Side-chain swaps in a minibinder against a cyclic nucleotide-binding domain-containing protein

The target was a cyclic nucleotide-binding domain-containing protein.

Target sequence: MNNFWEKVTMYHPLSAESRQAWGNIITSRTYKRHETLVAEGQVPRLVAYVVKGLFSQYYTAPNGDVVIKRFFPETFFTASMSAMLTQSPSQFTIRALENTTVLEYHFDEFKKLTMLCPDMAALYIRYLEIHWVVEKEPQEISLRYDTAKSRYTAFLEQFPALEHRLKQHEVASYLGITPTQLSRIRAEL

Starting binder sequence: MTEKEKRFQKLIDLLRELREKIESGEDGGFLSEEDWDRYVKVLLEFVKAGDFSVSFFDFLMAP

Predicted structure:
């Protein structure tokens, strides 16, 4: 719980009243390995802060291939946000790769807090600005990384302690390459 | 500027507008139902256009 409050107040300070209001909508839950937070086709409602563990976000391509788009290790907020915001079916599955303990809350209840508490509203907008505006240049640099080697290097920098928790095919899928290509890249570094 | 980049810039401009509104104390300094509706409408443009993969957009929305 202290790590959660430390994380969120990096975006904007919160009064004791706002922390209590947010804390009242939070529950702790453990997802077993392979259990889903949201399955493709379901309308998502939950945001989950990872206390310990790991989620992956993926979709199944028409040819049956699993394409991993994201990892959510400790300190990450896990959600299918676009589907949740539009109240539409998720295009992705979010599944625990390990036993994963979270602090989770209903997004609708969080939205109500932003409509009642100025510090909660400021926090949410600052969160979006950081992840959509301030991080735009690093994400544009990642989009400019045309080579598998540069994407792998960026992955190691973004997630310095994650690679050993993943199977080779999971890392390869995330990078959009084959396991053989990944082995070649690792040998060059 | 590509159409994807124009839609992304539109979202960035909206977020800056909302931050400034909150900081100034306009409307009491919280997000109104209208503010939420505007934000969702901009998001729907991304979904309907199909230009960003949903995973890319979700990447932008998470840390």
């Amino acid at each position: 719980m202290n790590n959660f409050w430390e994380k969120v107040t990096m975006y904007h300070p919160l009064s004791a009243e706002s922390r209590q209001a947010w804390g009242n909508i939070i529950t702790s839950r453990t997802y077993k390995r392979h259990e889903t937070l949201v399955a493709e086709g379901q309308v998502p409602r939950l945001v989950a802060y990872v206390v310990k563990g790991l989620f992956s976000q993926y979709y199944t391509a028409p040819n049956g291939d699993v394409v991993i788009k994201r990892f959510f290790p400790e300190t990450f907020f896990t959600a299918s946000m676009s589907a949740m915001l539009t109240q539409s079916p998720s295009q992705f599955t979010i599944r625990a790769l390990e036993n994963t303990t979270v602090l989770e809350y209903h997004f609708d209840e969080f939205k109500k807090l932003t409509m009642l508490c100025p510090d909660m509203a400021a926090l949410y907008i600052r969160y979006l600005e950081i992840h959509w505006v301030v991080e735009k240049e690093p994400q544009e640099i990642s989009l400019r990384y045309d080579t598998a080697k540069s994407r792998y290097t960026a992955f190691l920098e973004q997630f310095p302690a994650l690679e050993h928790r993943l199977k080779q095919h999971e890392v390869a899928s995330y990078l959009g390459i084959t396991p053989t290509q990944l082995s070649r890249i690792r040998a060059e570094l | 500027m590509t159409e994807k980049e124009k839609r992304f810039q539109k979202l960035i401009d909206l977020l800056r507008e909302l931050r400034e509104k909150i900081e100034s104390g306009e409307d009491g300094g919280f997000l109104s139902e209208e503010d939420w509706d505007r934000y969702v409408k901009v998001l729907l443009e991304f979904v309907k256009a199909g230009d960003f993969s949903v995973s890319f957009f979700d990447f932008l929305m998470a840390p």

All structures were modelled, and every binding outcome was predicted from them rather than measured.

The first variant carried E33K+V54K, and the predicted outcome for binding was a decline. In the starting binder, Glu33 of helix 2 formed a salt bridge with target Lys111 and touched Met115, while Val54 of helix 3 lay against target Gln91 and Phe92. The variant could not be placed reliably. Repulsion from Lys111 was a plausible cause, but the two swaps were not separated. The starting design remained the parent.

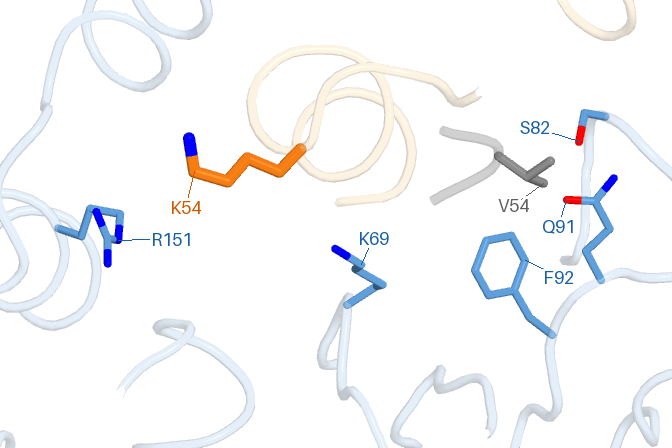
V54K overlaid on the parent's pose near target Gln91 and Phe92, with the old side chain gray, the new one orange and target residues blue. The close-ups each come from a single predicted structure, whose polar contacts are dashed; the discussion ignores those that don't recur across predictions.

F30K gave an improvement in predicted affinity over the parent. In the loop after binder helix 1, Phe30 had touched only target Met115. The pose shifted, and Lys30 reached Leu116 and Pro118 as well, suggesting that a long, flexible side chain followed this surface better than a rigid ring. This variant became the parent.

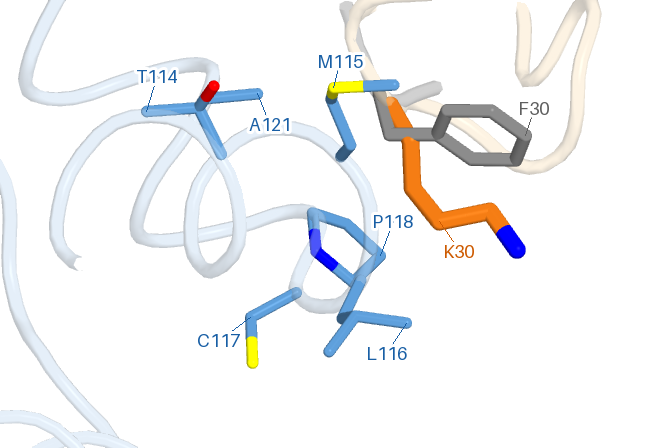
F30K beside target Met115, Leu116 and Pro118.

Under L31K, computed affinity moved sharply downward. Leu31, in the same binder loop, had shared a backbone hydrogen bond with target Thr114 and nestled among Thr114, Ala121 and Ile125. No dependable pose emerged with lysine, probably because this largely nonpolar patch could not accommodate a charge. Leu31 was retained.

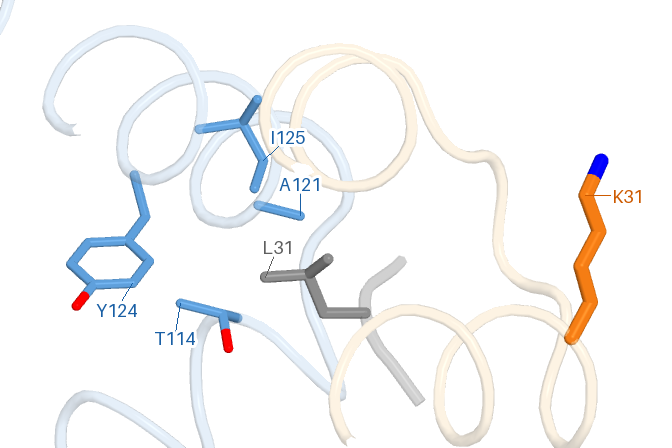
L31K overlaid on the parent's pose, with target Thr114, Ala121 and Ile125.

Owing to I22W, the modelled complex weakened greatly. Ile22 of binder helix 1 had rested on target Ala121, Ala122 and Ile125. Alanines let a partner helix approach closely and may have left no room for an indole, although the variant's placement was too uncertain to confirm this. The swap was dropped.

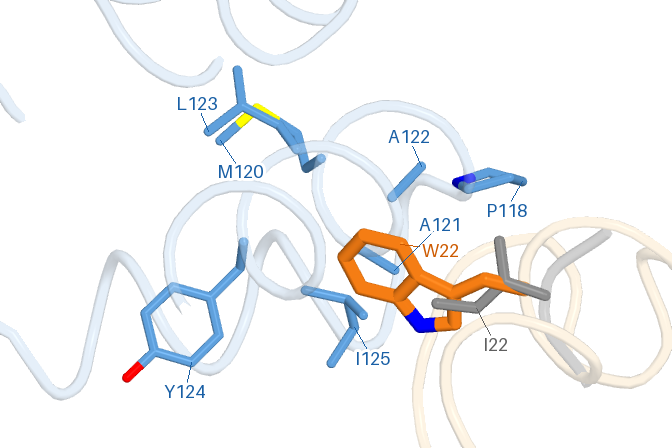
I22W overlaid on the parent's pose, with target Ala121, Ala122 and Ile125.

F59L was predicted to do essentially nothing to binding. In binder helix 3, Phe59 had contacted target His131, whereas Leu59 met Ile141. Binder Leu60 took up the His131 contact and Asp58 settled against target Arg70, which may have offset the loss of the ring. The parent was kept.

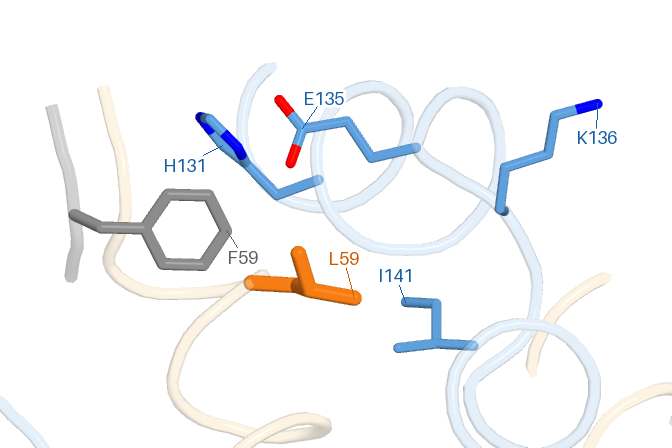
F59L near target His131 and Ile141, with the parent overlaid on the new pose.

In the L18N+L31W variant, the predicted interaction was strongly disfavoured. Binder Leu18, in helix 1, and Leu31 had both leaned on target Ile125, and the variant yielded no trustworthy pose. A polar amide on this hydrophobic patch, an oversized ring in the loop, or both could have been responsible. Neither swap was kept.

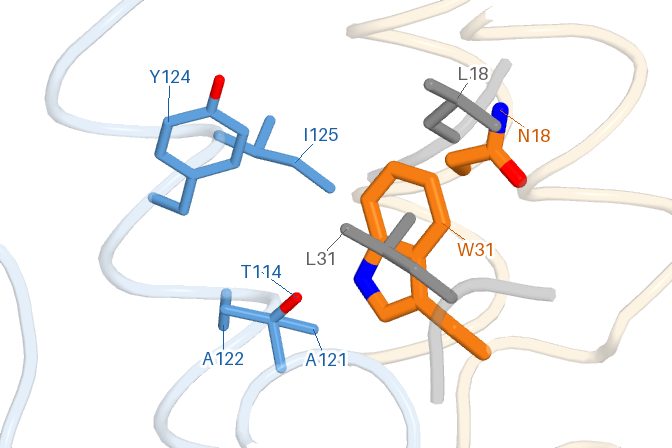
L18N+L31W with target Thr114, Ala121 and Ile125.

The swap L11F was made in binder helix 1, and predicted binding improved. Both leucine and phenylalanine contacted target Trp132, so the gain did not come from a new partner. The aromatic ring presumably offered a broader, flatter surface to the indole. Phe11 was carried forward with Lys30.

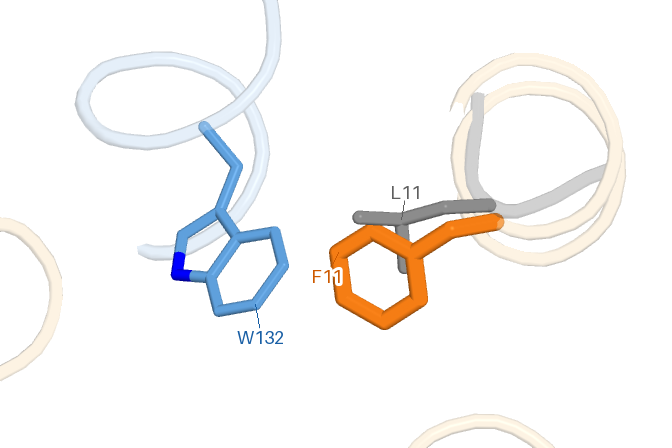
L11F beside target Trp132.

For R16Q, computed affinity showed no real departure from the parent. Neither arginine nor glutamine at this helix 1 position engaged the target consistently. Elsewhere, binder Phe52 lost its contact with target Trp132 at no evident cost. The swap was not adopted.

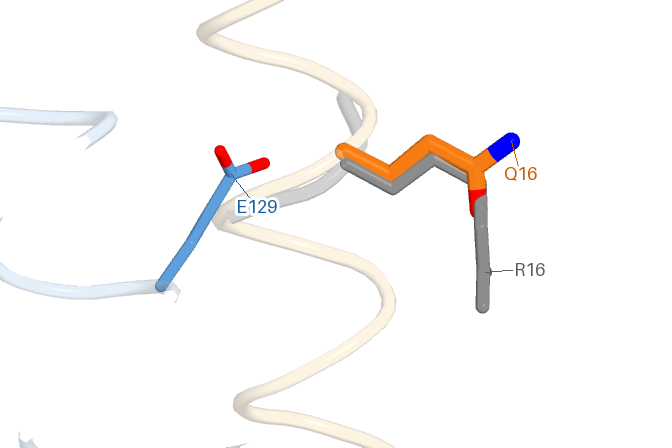
R16Q with target Glu129.

Under L15Y, predicted affinity fell steeply. Leu15 of binder helix 1 had fitted against target Leu128 and Glu129, and the tyrosine variant could not be positioned with confidence. A larger ring ending in a hydroxyl was likely hard to house between the two helices. The parent stayed as it was.

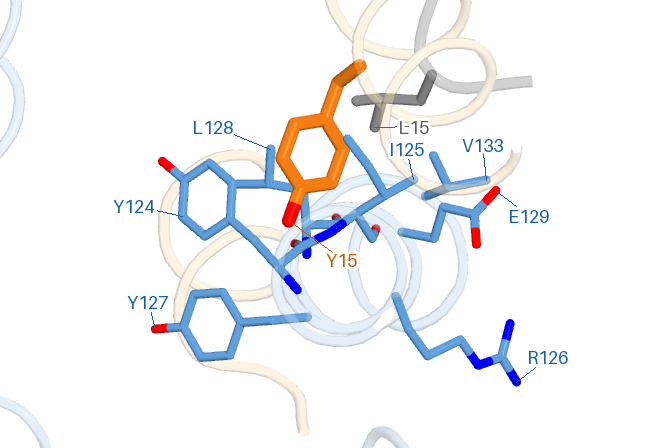
L15Y overlaid on the parent's pose, with target Leu128 and Glu129.

With I22F, the modelled complex became much weaker. The fit of binder Ile22 against target Ala121, Ala122 and Ile125 gave way to an uncertain pose. Together with the tryptophan result, this suggested that hydrophobicity alone was insufficient here and that aromatic side chains were too bulky. Ile22 was retained.

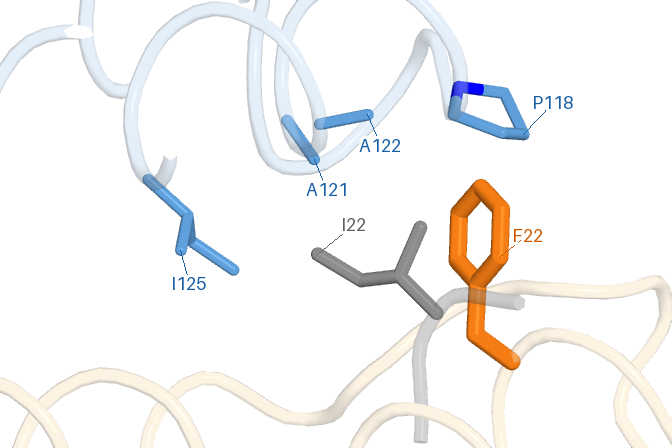
I22F with target Ala121, Ala122 and Ile125.

D58K was predicted to reduce binding. Asp58 of binder helix 3 had made a backbone hydrogen bond with target Arg70. In a shifted pose, Lys58 preserved that bond and both touched and hydrogen-bonded to target Tyr174. These contacts did not explain the decline, though a positive charge near target Lys69 and Arg70 may have been unfavourable. The swap was discarded.

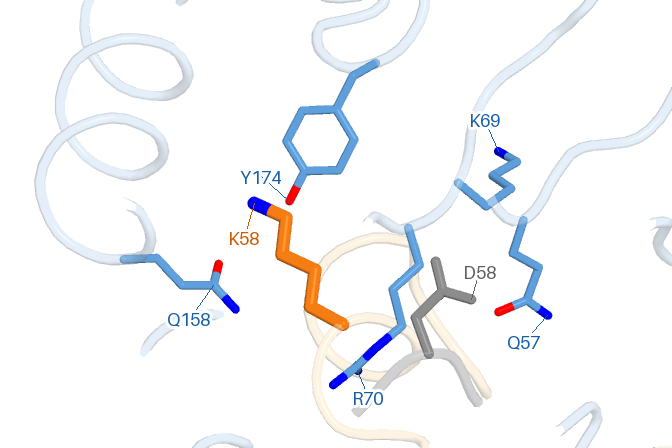
D58K with target Lys69, Arg70 and Tyr174.

In the K30D+L43F variant, the computed interaction was heavily disfavoured. Binder Lys30 had lain along target Met115, Leu116 and Pro118, and Leu43 of binder helix 2 had contacted target Leu85. No reliable pose was obtained. The short, charged aspartate may have suited its nonpolar neighbours poorly, or phenylalanine may have crowded the interface. The parent was unchanged.

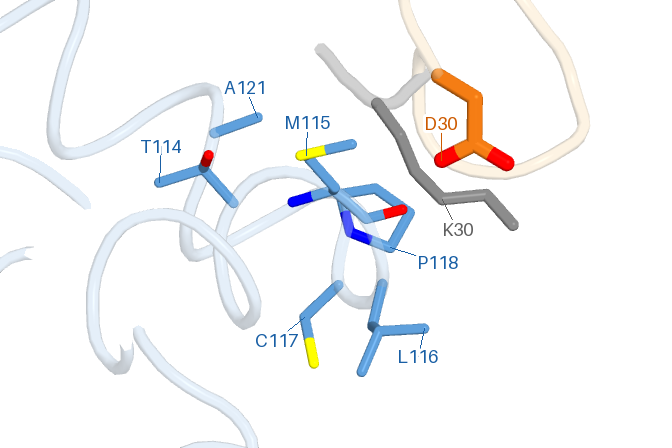
K30D overlaid on the parent's pose, with target Met115, Leu116 and Pro118.

F56Q was introduced into binder helix 3, and the result was better predicted binding. Phe56 had rested on target Trp132, while Gln56 only grazed Arg70 and Gln139. The pose shifted: binder Ser55 met target Lys69 and Phe92, binder Asp58 met target Met81, and binder Tyr39 left target Leu85. Removing the ring may have let helix 3 seat more closely. This variant became the parent.

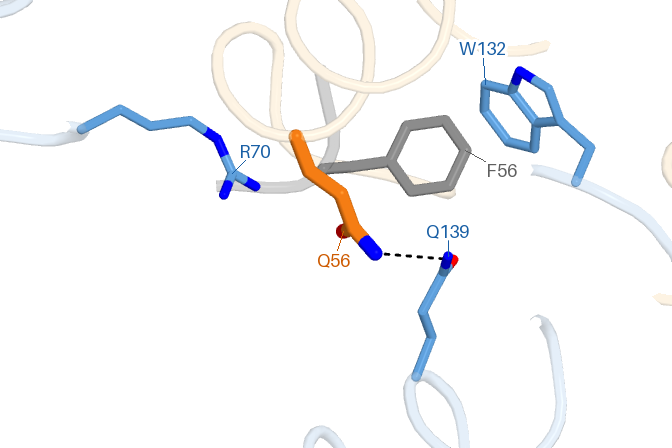
F56Q with target Arg70, Trp132 and Gln139.

Y39I+F46Q, both in binder helix 2, improved on the parent's predicted affinity. Tyr39 had hydrogen-bonded to target Tyr124 and pressed against it and Leu128, and Phe46 had contacted target Trp132. Ile39 merely brushed Ile125 and Leu128, as Gln46 did Trp132. However, binder Val40, Val54 and Phe57 gained contacts with target Leu85, Gln91 and Met81, respectively. The smaller side chains possibly let others approach, but neither swap could be credited alone. Both were carried forward.

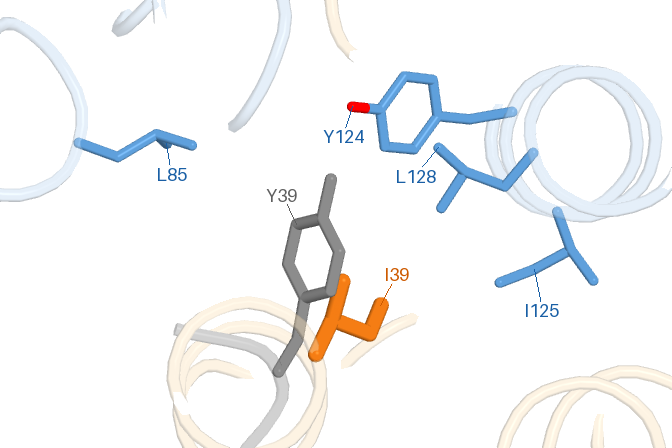
Y39I with target Leu85, Tyr124, Ile125 and Leu128.

Under L43A, modelled affinity moved upward. Alanine at this helix 2 position still touched target Trp132, as leucine had in the parent. Binder Gln56 gained contact with target Gln139, while binder Ile22 and Phe57 lost target Ile125 and Met81, respectively. These exchanges did not clearly account for the gain, which may have reflected less crowding around Trp132. Ala43 passed into the parent.

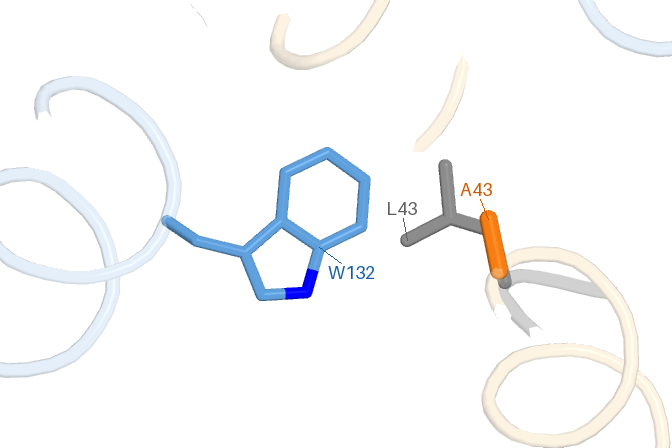
L43A beside target Trp132.

With P63F, the predicted complex stayed about as strong as before. At the binder's C terminus, Pro63 had contacted target Phe107, Phe110 and Tyr124. Phe63 kept a backbone hydrogen bond with target Tyr105, lost Phe107, and added Val8, Tyr11, Trp22, Phe77, Leu123 and Tyr127. Nearby binder residues also gained contacts, although Gln56 lost target Gln139. The contacts left the lack of benefit unexplained, and Pro63 was retained.

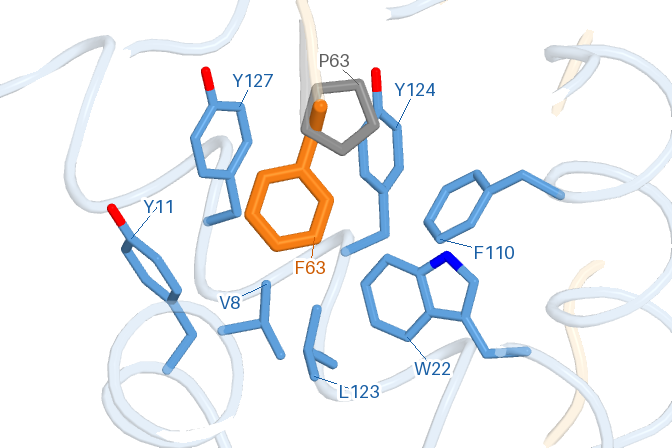
P63F with target Trp22, Phe110, Tyr124 and Tyr127.

The best design overall carried L11F+F30K+Y39I+L43A+F46Q+F56Q. Its predicted binding was far better than that of the start, and its interface was modelled with confidence.

Final binder sequence: MTEKEKRFQKFIDLLRELREKIESGEDGGKLSEEDWDRIVKVALEQVKAGDFSVSQFDFLMAP

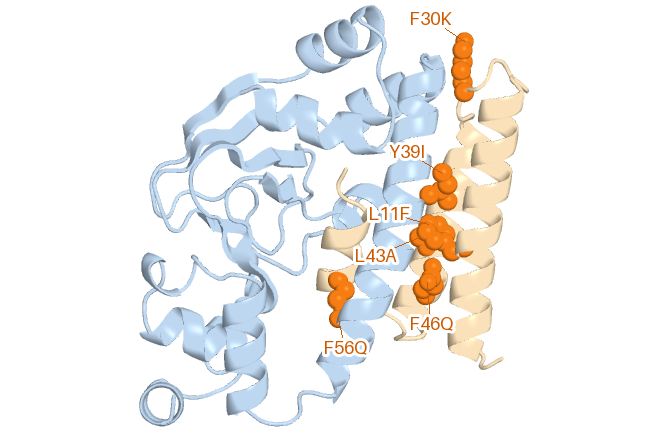
The final complex, with the target pale blue, the binder pale orange and side chains that differ from the start as orange spheres.

Overall, the predictions favoured medium-sized aliphatic side chains along the target helix from Ala121 to Glu129, supplied by binder Leu15, Leu18, Ile22 and Leu31. They preferred phenylalanine at binder position 11, against target Trp132, and lysine at position 30, along target Met115 to Pro118. Elsewhere around Trp132 they favoured less bulk: binder Ala43, Gln56 and, as a pair, Ile39 and Gln46. In the final model, Gln46 hydrogen-bonded to target Trp132 and Gln56 to target Gln139.

That model also placed binder Asp58 in hydrogen bonds with target Gln57 and Ser82, Arg19 and Glu33 in salt bridges with target Glu129 and Lys111, and the unvaried Trp36 against target Phe107, Met115 and Tyr124. The swaps tried at binder positions 16, 59 and 63 made little difference. The predictions argued against aromatic rings at positions 15 and 22 and lysine at 31 or 58, and against the combinations E33K+V54K, L18N+L31W and K30D+L43F.